Student: The target is a bacterial DUF2531 family protein: MTLLSSLLLTVALTGQASPPTPDPVVNDAVSVCQQFVHVRLGNAVKPDEIRVQPVPKRAGEWLVDGKIKGPEGPLLFACLLRQGERWELLNFSLWAPQPLNSA

The starting binder is a nanobody: AVQLQASGGGFVQPGGSLRLSCAASGFTDSIDIMGWFRQAPGKEREFVSYIILIVGRTYYADSVKGRFTISRDNSKNTVYLQMNSLRAEDTATYYCAKRDMNGVNASINGYVYWGQGTQVTVSS

The predicted pose of the binder on its target:
């Protein structure tokens, strides 16, 4: 039975289970953004495809974005953050790629 | 006020290409999300693609991945949709739209600004 071997291979192939130690700024930005995602959607949600990048020409500002499987389809999120002793949430968006009815 | 101007539609044979443009005016914050939607007669409007303007992050509907590419020129406040390998089912009126990034309490489905549509017809 090779199920355990397949599981270990799957974890290695995903690379998400044990990445190298990321930049501390990246870890902080992800952690802060996830807290706001959890405020809106609860602690049970599992953000995925999380990406972090500096905002061009806006020193100290970072964008964190990612995806959540929602009950009616995928949701997307983005956090605009300012780095500091306390990170600030400058803006936040949570939306469905397929719009629901109306504003 | 934000105004959106979509253009570039037309007639094309299956397998052909078109490039749509959407120019935005009147906005002061670059963190916005712009996108393309389409609607065929008798169908609901559906998501095609969008881009987070300030960083160029893109998203695509599964039905267009690998065939359509959204891009931006922030100096002109313009987004583009390059449509390759077009099929009959891509026939629709295409709309561009803009969504503000509105903070933690904002509605999930707050697309605020919509352009007039441009017709894309894929037929032999």
């Amino acid at each position: 039975m090779t199920l355990l071997s397949s599981l270990l291979l799957t974890v290695a192939l995903t690379g998400q289970a044990s990445p190298p130690t990321p930049d501390p700024v990246v870890n902080d930005a992800v952690s802060v953004c996830q807290q706001f995602v959890h405020v809106r959607l609860g602690n049970a949600v599992k953000p995925d495809e999380i990406r972090v990048q500096p905002v061009p020409k806006r020193a100290g500002e970072w964008l964190v974005d990612g995806k959540i499987k929602g009950p009616e389809g995928p949701l997307l999120f983005a956090c605009l953050l300012r780095q500091g002793e306390r990170w600030e949430l400058l803006n936040f968006s949570l939306w469905a790629p397929q719009p629901l009815n109306s504003a | 006020a934000v105004q959106l101007q979509a253009s570039g539609g037309g007639f094309v044979q299956p397998g052909g290409s078109l490039r749509l443009s959407c120019a935005a005016s009147g906005f002061t914050d670059s963190i916005d999300i712009m996108g393309w939607f389409r609607q065929a007669p008798g169908k609901e409007r559906e998501f095609v693609s969008y881009i987070i303007l300030i960083v160029g992050r893109t998203y695509y509907a599964d039905s267009v991945k690998g065939r359509f590419t959204i891009s931006r020129d922030n100096s002109k406040n313009t987004v583009y949709l390059q449509m390759n390998s077009l099929r009959a089912e891509d026939t629709a009126t295409y709309y561009c739209a803009k969504r503000d990034m509105n903070g933690v309490n904002a509605s999930i489905n707050g697309y605020v600004y919509w352009g007039q549509g441009t017709q894309v017809t894929v037929s032999s």

Where do they meet?

Tutor: The target's strands present Leu63, Leu76, Ala78, Leu80 and Trp95, bordered by polar Arg51, Gln53 and Asp65. The nanobody's binding loops, the CDRs, cover this face, while its framework meets the target loop from Pro97 to Pro99. Numbering is sequential along each chain, with no antibody scheme. All structures and effects here are computed, and none has been measured.

Student: What does N102F in CDR3 do?

Tutor: Predicted affinity stays about level. Binder Asn102 only grazes target Asn91, whereas phenylalanine lies against target Leu63, Ala78, Leu80 and Asn91 through Ser93. It gains a backbone hydrogen bond to target Asn91 as binder Met101 loses one, so the changes may offset each other. The start remains the incumbent, our best design so far.

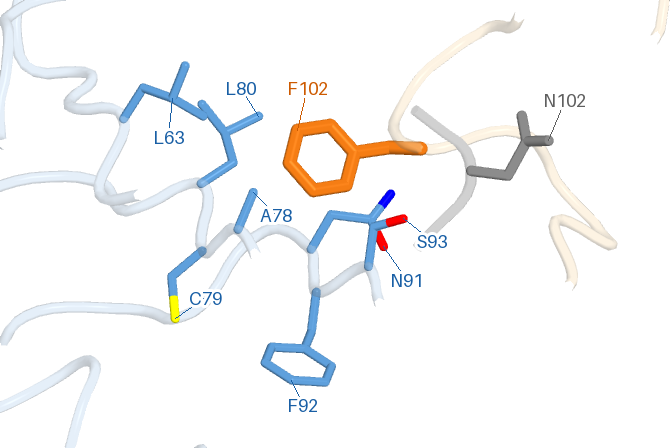
N102F near target Leu63, Leu80 and Asn91, with the old side chain gray, the new one orange and target residues blue. These views use one predicted model apiece and draw its polar contacts as dashes; the discussion ignores those that don't recur across predictions.

Student: And N109W with Y111K, also in CDR3?

Tutor: Computed binding goes down. Binder Asn109 rests on target Leu100, a contact the bulkier tryptophan fails to keep. Position 111 has no stable target contact either way, though that does not clear it of blame.

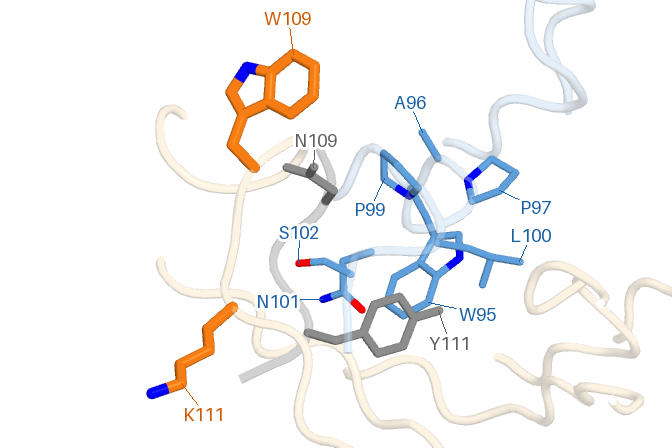
N109W and Y111K with target Trp95, Pro97 and Leu100.

Student: What about V55F in CDR2 with M101I in CDR3?

Tutor: Predicted affinity falls sharply. Binder Val55 sits against target Gln53, Val55 and Leu63, and binder Met101 meets target Asn91 and Ser93. The variant cannot be placed reliably, so crowding by the new ring is only a guess.

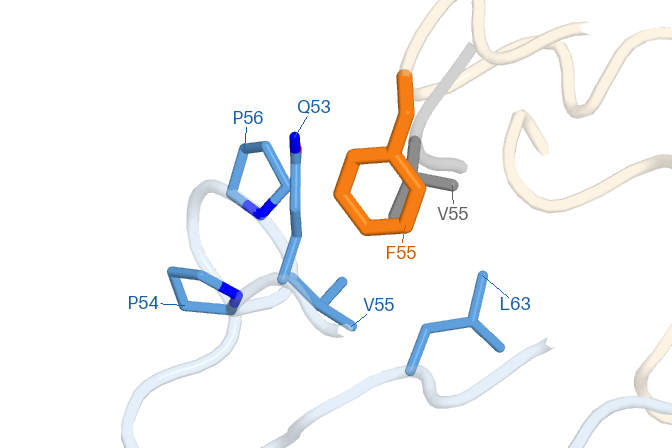
V55F beside target Gln53, Val55 and Leu63.

Student: How does Y59H in CDR2 fare?

Tutor: It is predicted to weaken binding. Binder Tyr59 hydrogen-bonds to target Asp65 and leans on target Leu76 and Trp95. The smaller, more polar histidine may cover that patch less well, but its placement is uncertain.

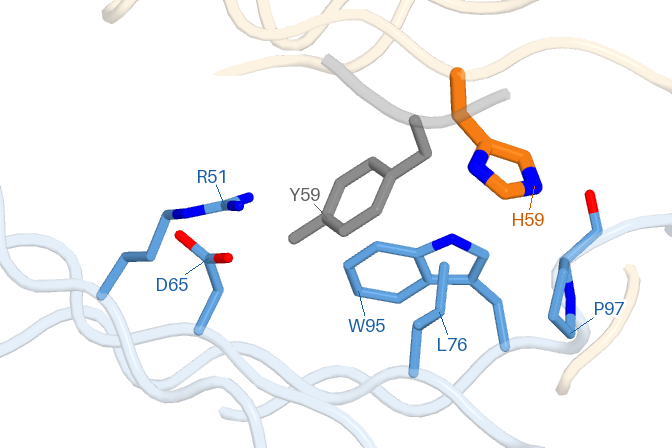
Y59H near target Asp65, Leu76 and Trp95.

Student: And Y59R, paired with G103N in CDR3?

Tutor: That step is expected to hurt binding badly. It replaces the aromatic ring with a flexible, charged chain, and adds bulk where binder Gly103 brushes target Asn91 and Phe92. No dependable structure emerges to show which matters.

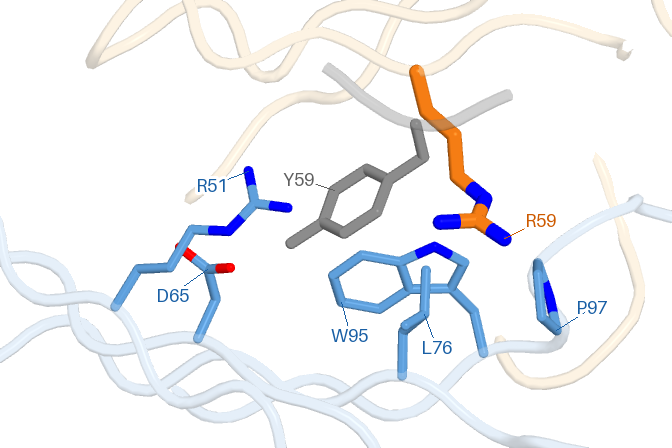
Y59R near target Arg51, Asp65 and Trp95.

Student: What of Y59F with G103Y?

Tutor: Predicted affinity falls. Without the hydroxyl, binder Phe59 cannot hydrogen-bond to target Asp65, and it trades target Leu76 and Trp95 for Lys67. Binder Tyr103 finds no lasting partner, and binder Ala106 loses its backbone bond to target Arg40. Either mutation could be responsible.

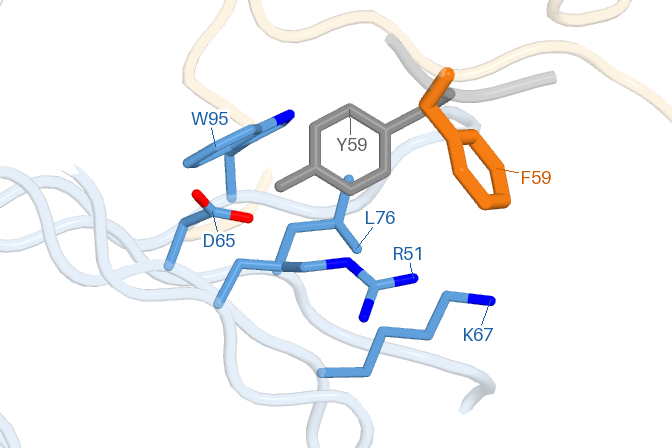
Y59F with target Asp65, Lys67 and Leu76.

Student: What happens with M101F?

Tutor: Computed binding goes up, making this the incumbent. Methionine touched target Ser93 and made a backbone bond to Asn91; phenylalanine packs against both and reaches target Leu63 and Ala78. A broad ring probably suits this hydrophobic patch. The gain comes even though binder Tyr59 lets go of target Asp65 and Leu76.

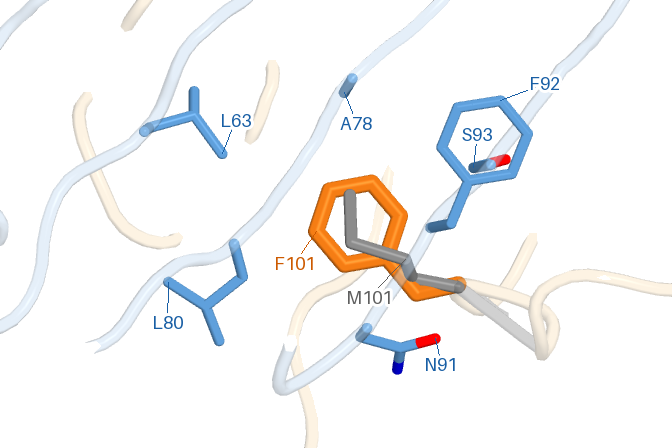
M101F among target Leu63, Ala78, Asn91 and Ser93.

Student: On that background, what about V55I with S107L in CDR3?

Tutor: The pair is predicted to weaken binding greatly. It enlarges both binder Val55, already against the target, and binder Ser107, which skims target Arg40 and Leu94. The resulting pose is unreliable. Both larger residues tried at binder position 55 fare poorly, suggesting limited room, but neither comes alone.

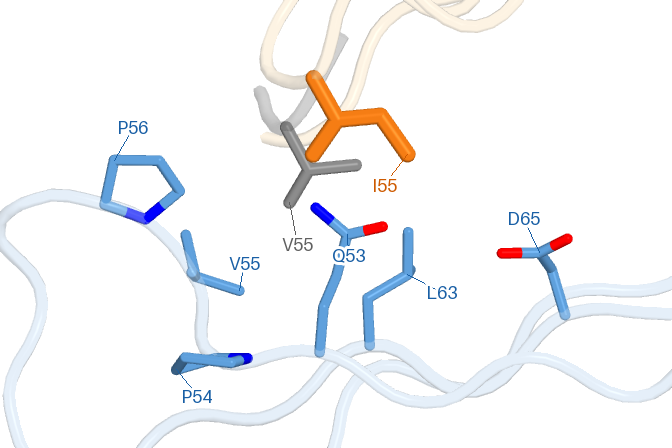
V55I beside target Gln53, Val55 and Leu63.

Student: And A106S with S107G?

Tutor: Computed binding drops. Binder Ala106's backbone bond to target Arg40 disappears, as do the light contacts of binder Ser107, although binder Tyr59 regains target Leu76. Glycine might loosen CDR3, but the mutations cannot be separated.

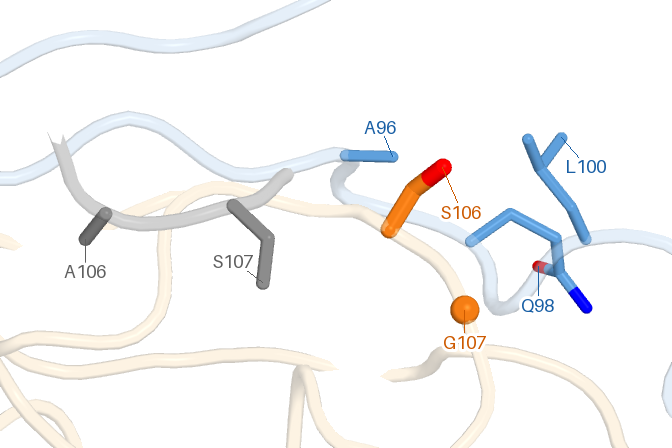
A106S and S107G with target Ala96, Gln98 and Leu100.

Student: What does V112I in CDR3 do?

Tutor: Predicted affinity rises, and the mutation is kept. Binder Val112 has no consistent contact, while isoleucine, one carbon larger, reaches target Pro99, plausibly adding hydrophobic packing. Elsewhere, binder Asp29 gains a salt bridge to target Arg58, binder Tyr50 shifts from target Leu76 to Pro97, and binder Arg99 loses hydrogen bonds to target Ser93 and Leu94.

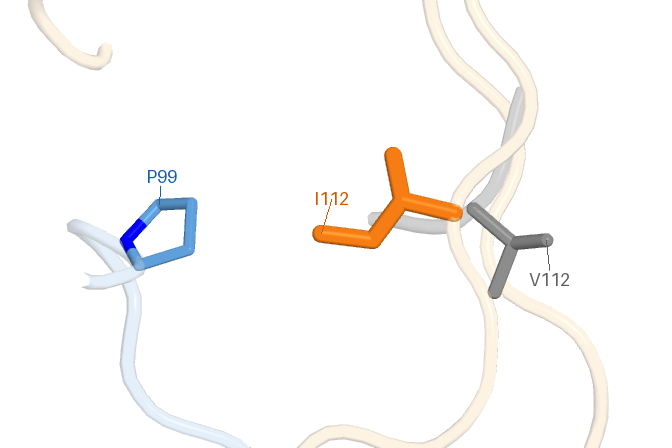
V112I beside target Pro99.

Student: How about S30G in CDR1 with R57V in CDR2?

Tutor: Together they are predicted to strengthen binding, and both join the incumbent. Binder Arg57 had a salt bridge to target Asp65 and a hydrogen bond to Gln53, but lay near the target's positive Arg51. Valine packs against target Arg51 and Gln53 without that repulsion. Binder Thr58 gains a backbone bond to target Arg51, and binder Ile54 reaches target Leu63.

Meanwhile, glycine gives up binder Ser30's hydrogen bond to target Asn91, and the salt bridge to target Arg58 and backbone bond to target Arg40 also go. Relief of repulsion may outweigh these losses, though neither mutation can be credited alone.

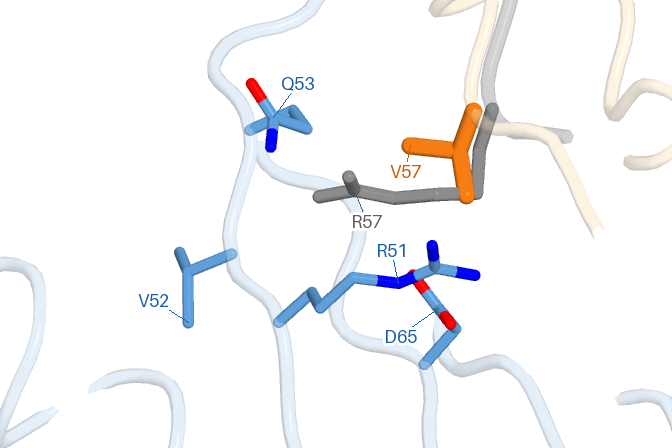
R57V near target Arg51, Gln53 and Asp65.

Student: What about Y50F with Y59H, both in CDR2?

Tutor: Computed binding falls steeply. Binder position 50 keeps target Leu76 and Trp95. Binder His59 keeps target Leu76 and hydrogen-bonds to Arg51 and Asp65, but loses tyrosine's contact with target Pro97. Other contacts come and go, and they do not readily explain so large a fall. New hydrogen bonds guarantee nothing.

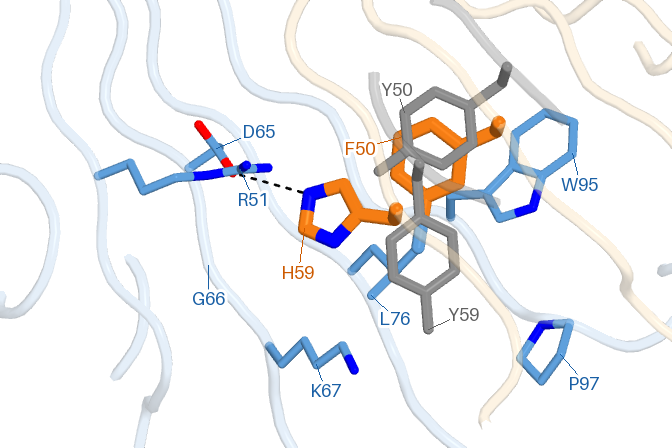
Y50F and Y59H with target Arg51, Asp65, Leu76 and Trp95.

Student: And N105D in CDR3?

Tutor: Predicted affinity is essentially unchanged, so the incumbent stays. Binder Asn105 scarcely reaches target Phe92, and aspartate has no regular partner, so the new charge probably sits outside the interface.

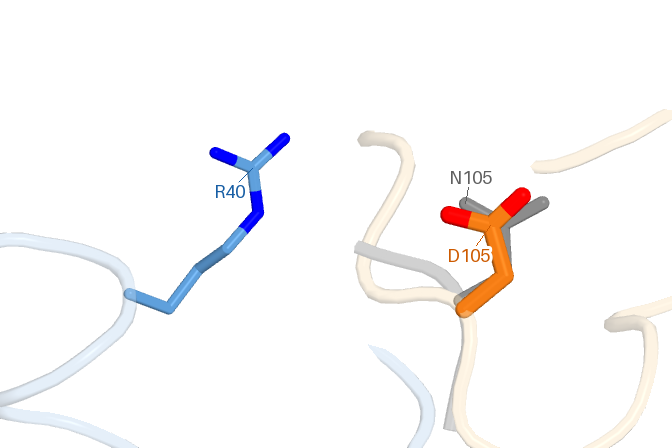
N105D with target Arg40.

Student: What does I33V in CDR1 do?

Tutor: Computed binding holds about steady, and the mutation is not kept. Valine still meets target Trp95, so the missing carbon seems dispensable. Binder Ile31 gains target Cys79, while binder Phe47 stops packing against target Gln98.

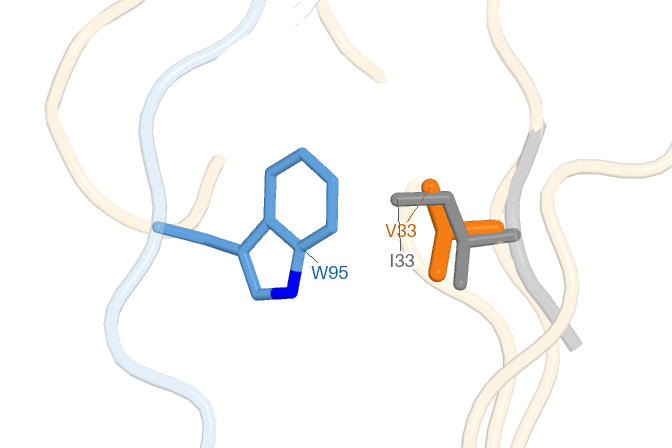
I33V beside target Trp95.

Student: How does R99I in CDR3 fare?

Tutor: It is expected to hurt binding. Binder Arg99 lies along target Trp95 and hydrogen-bonds to the backbone of target Ala96 and Pro97. Isoleucine cannot make those bonds and hardly reaches the ring. Binder Phe47's packing on target Gln98 and binder Thr58's bond to target Arg51 also go. This position seems to need both length and a polar tip.

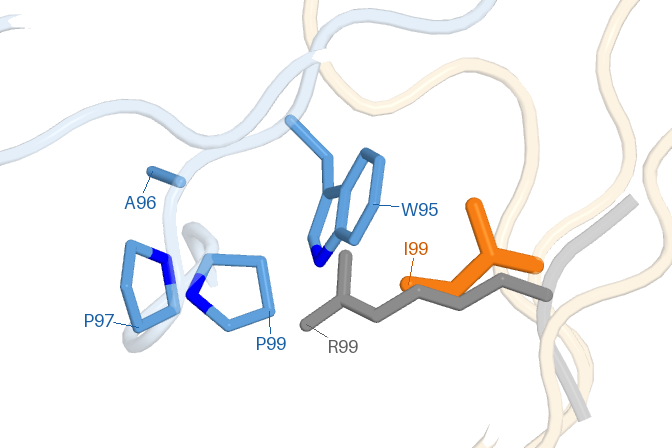
R99I near target Trp95, Ala96 and Pro97.

Student: What about G30L with I31R in CDR1?

Tutor: Predicted affinity plunges. Binder Ile31 nestles among target Ala78, Leu80, Asn91 and Ser93, with binder Gly30 at the edge. Burying a charge there, or adding bulk next door, could be costly, but the variant has no trustworthy pose to check.

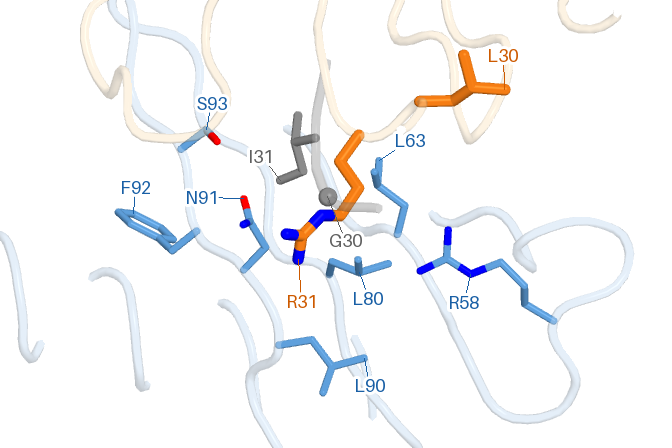
G30L and I31R, laid onto the earlier design's pose, near target Leu80, Asn91 and Ser93.

Student: And I31L with I108T in CDR3?

Tutor: Computed binding declines. Binder Leu31 keeps target Asn91 and gains Leu63, but leaves target Ala78, Leu80 and Ser93. Binder Thr108 keeps target Leu94 yet loses isoleucine's contact with Trp95, and binder Ile54 moves from target Leu63 to Arg58. Poorer hydrophobic packing at either mutated site could explain it.

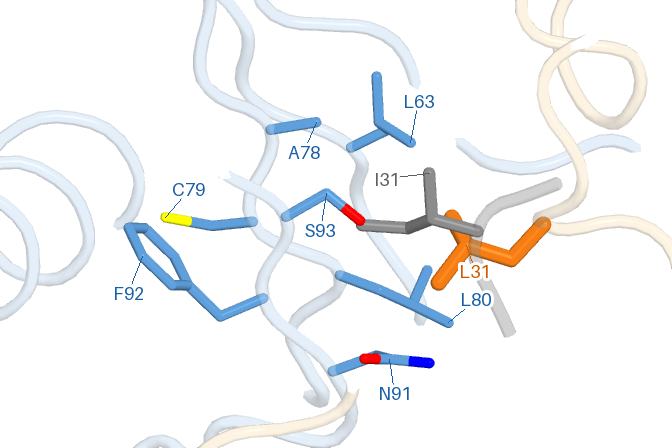
I31L among target Leu63, Ala78, Leu80 and Asn91.

Student: What happens with I33F?

Tutor: It is predicted to weaken binding severely. The ring retains target Trp95 and adds Ser93, but binder Arg45 loses its backbone bond to target Gln98, and binder Ile112 leaves target Pro99. Since valine is tolerated here, excess bulk may be levering the binder off the target loop.

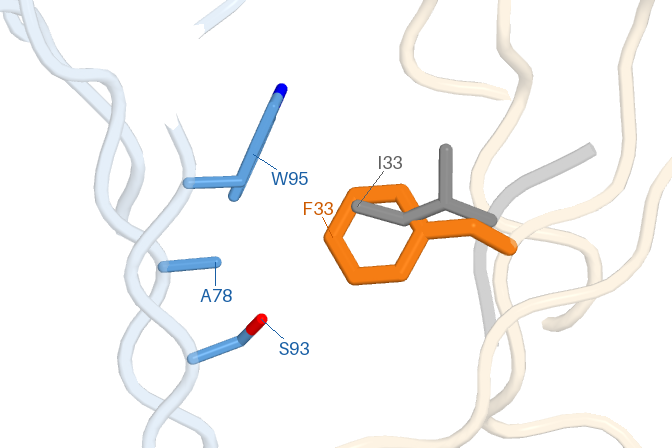
I33F beside target Ala78, Ser93 and Trp95.

Student: Which design comes out best overall?

Tutor: The incumbent carrying S30G, R57V, M101F and V112I. Its predicted binding is far better than the start's, with moderate confidence in the modelled interface. Its sequence is: AVQLQASGGGFVQPGGSLRLSCAASGFTDGIDIMGWFRQAPGKEREFVSYIILIVGVTYYADSVKGRFTISRDNSKNTVYLQMNSLRAEDTATYYCAKRDFNGVNASINGYIYWGQGTQVTVSS

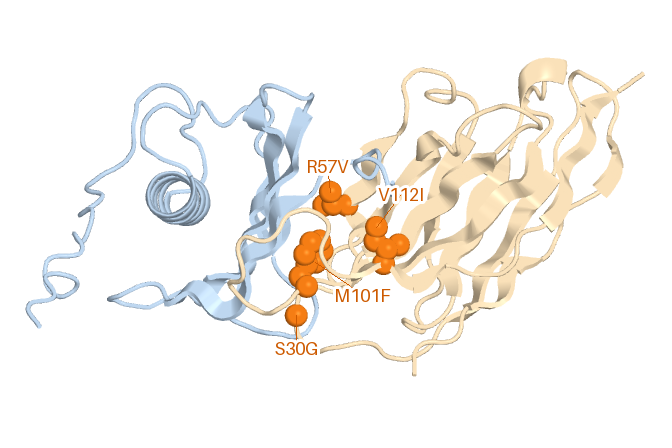
The final complex, with the target pale blue, the binder pale orange and side chains that differ from the start as orange spheres.

Student: So what does this target want from a binder?

Tutor: The predictions favor hydrophobic side chains of fitting size across the target's strands. Binder Ile33, Tyr50, Ile108 and Phe101 surround target Trp95, with Phe101 now resting on that residue and target Ser93. Binder Ile31 covers target Ala78 and Leu80, and binder Ile52, Ile54 and Val55 cover target Leu63.

Along the target loop, they favor binder Ile112 against target Pro99, the ring of binder Tyr59 against target Pro97, and binder Arg99 bonding to the backbone, supported by framework Phe37, Arg45 and Phe47. Near target Arg51 they favor neutral binder Val57, at least together with Gly30.

They argue against a large ring at binder position 33 and against replacing binder Tyr59 or Arg99. More tentatively, since the evidence comes from paired mutations, they discourage extra bulk at binder position 55, charge at 31 and a small polar residue at 108.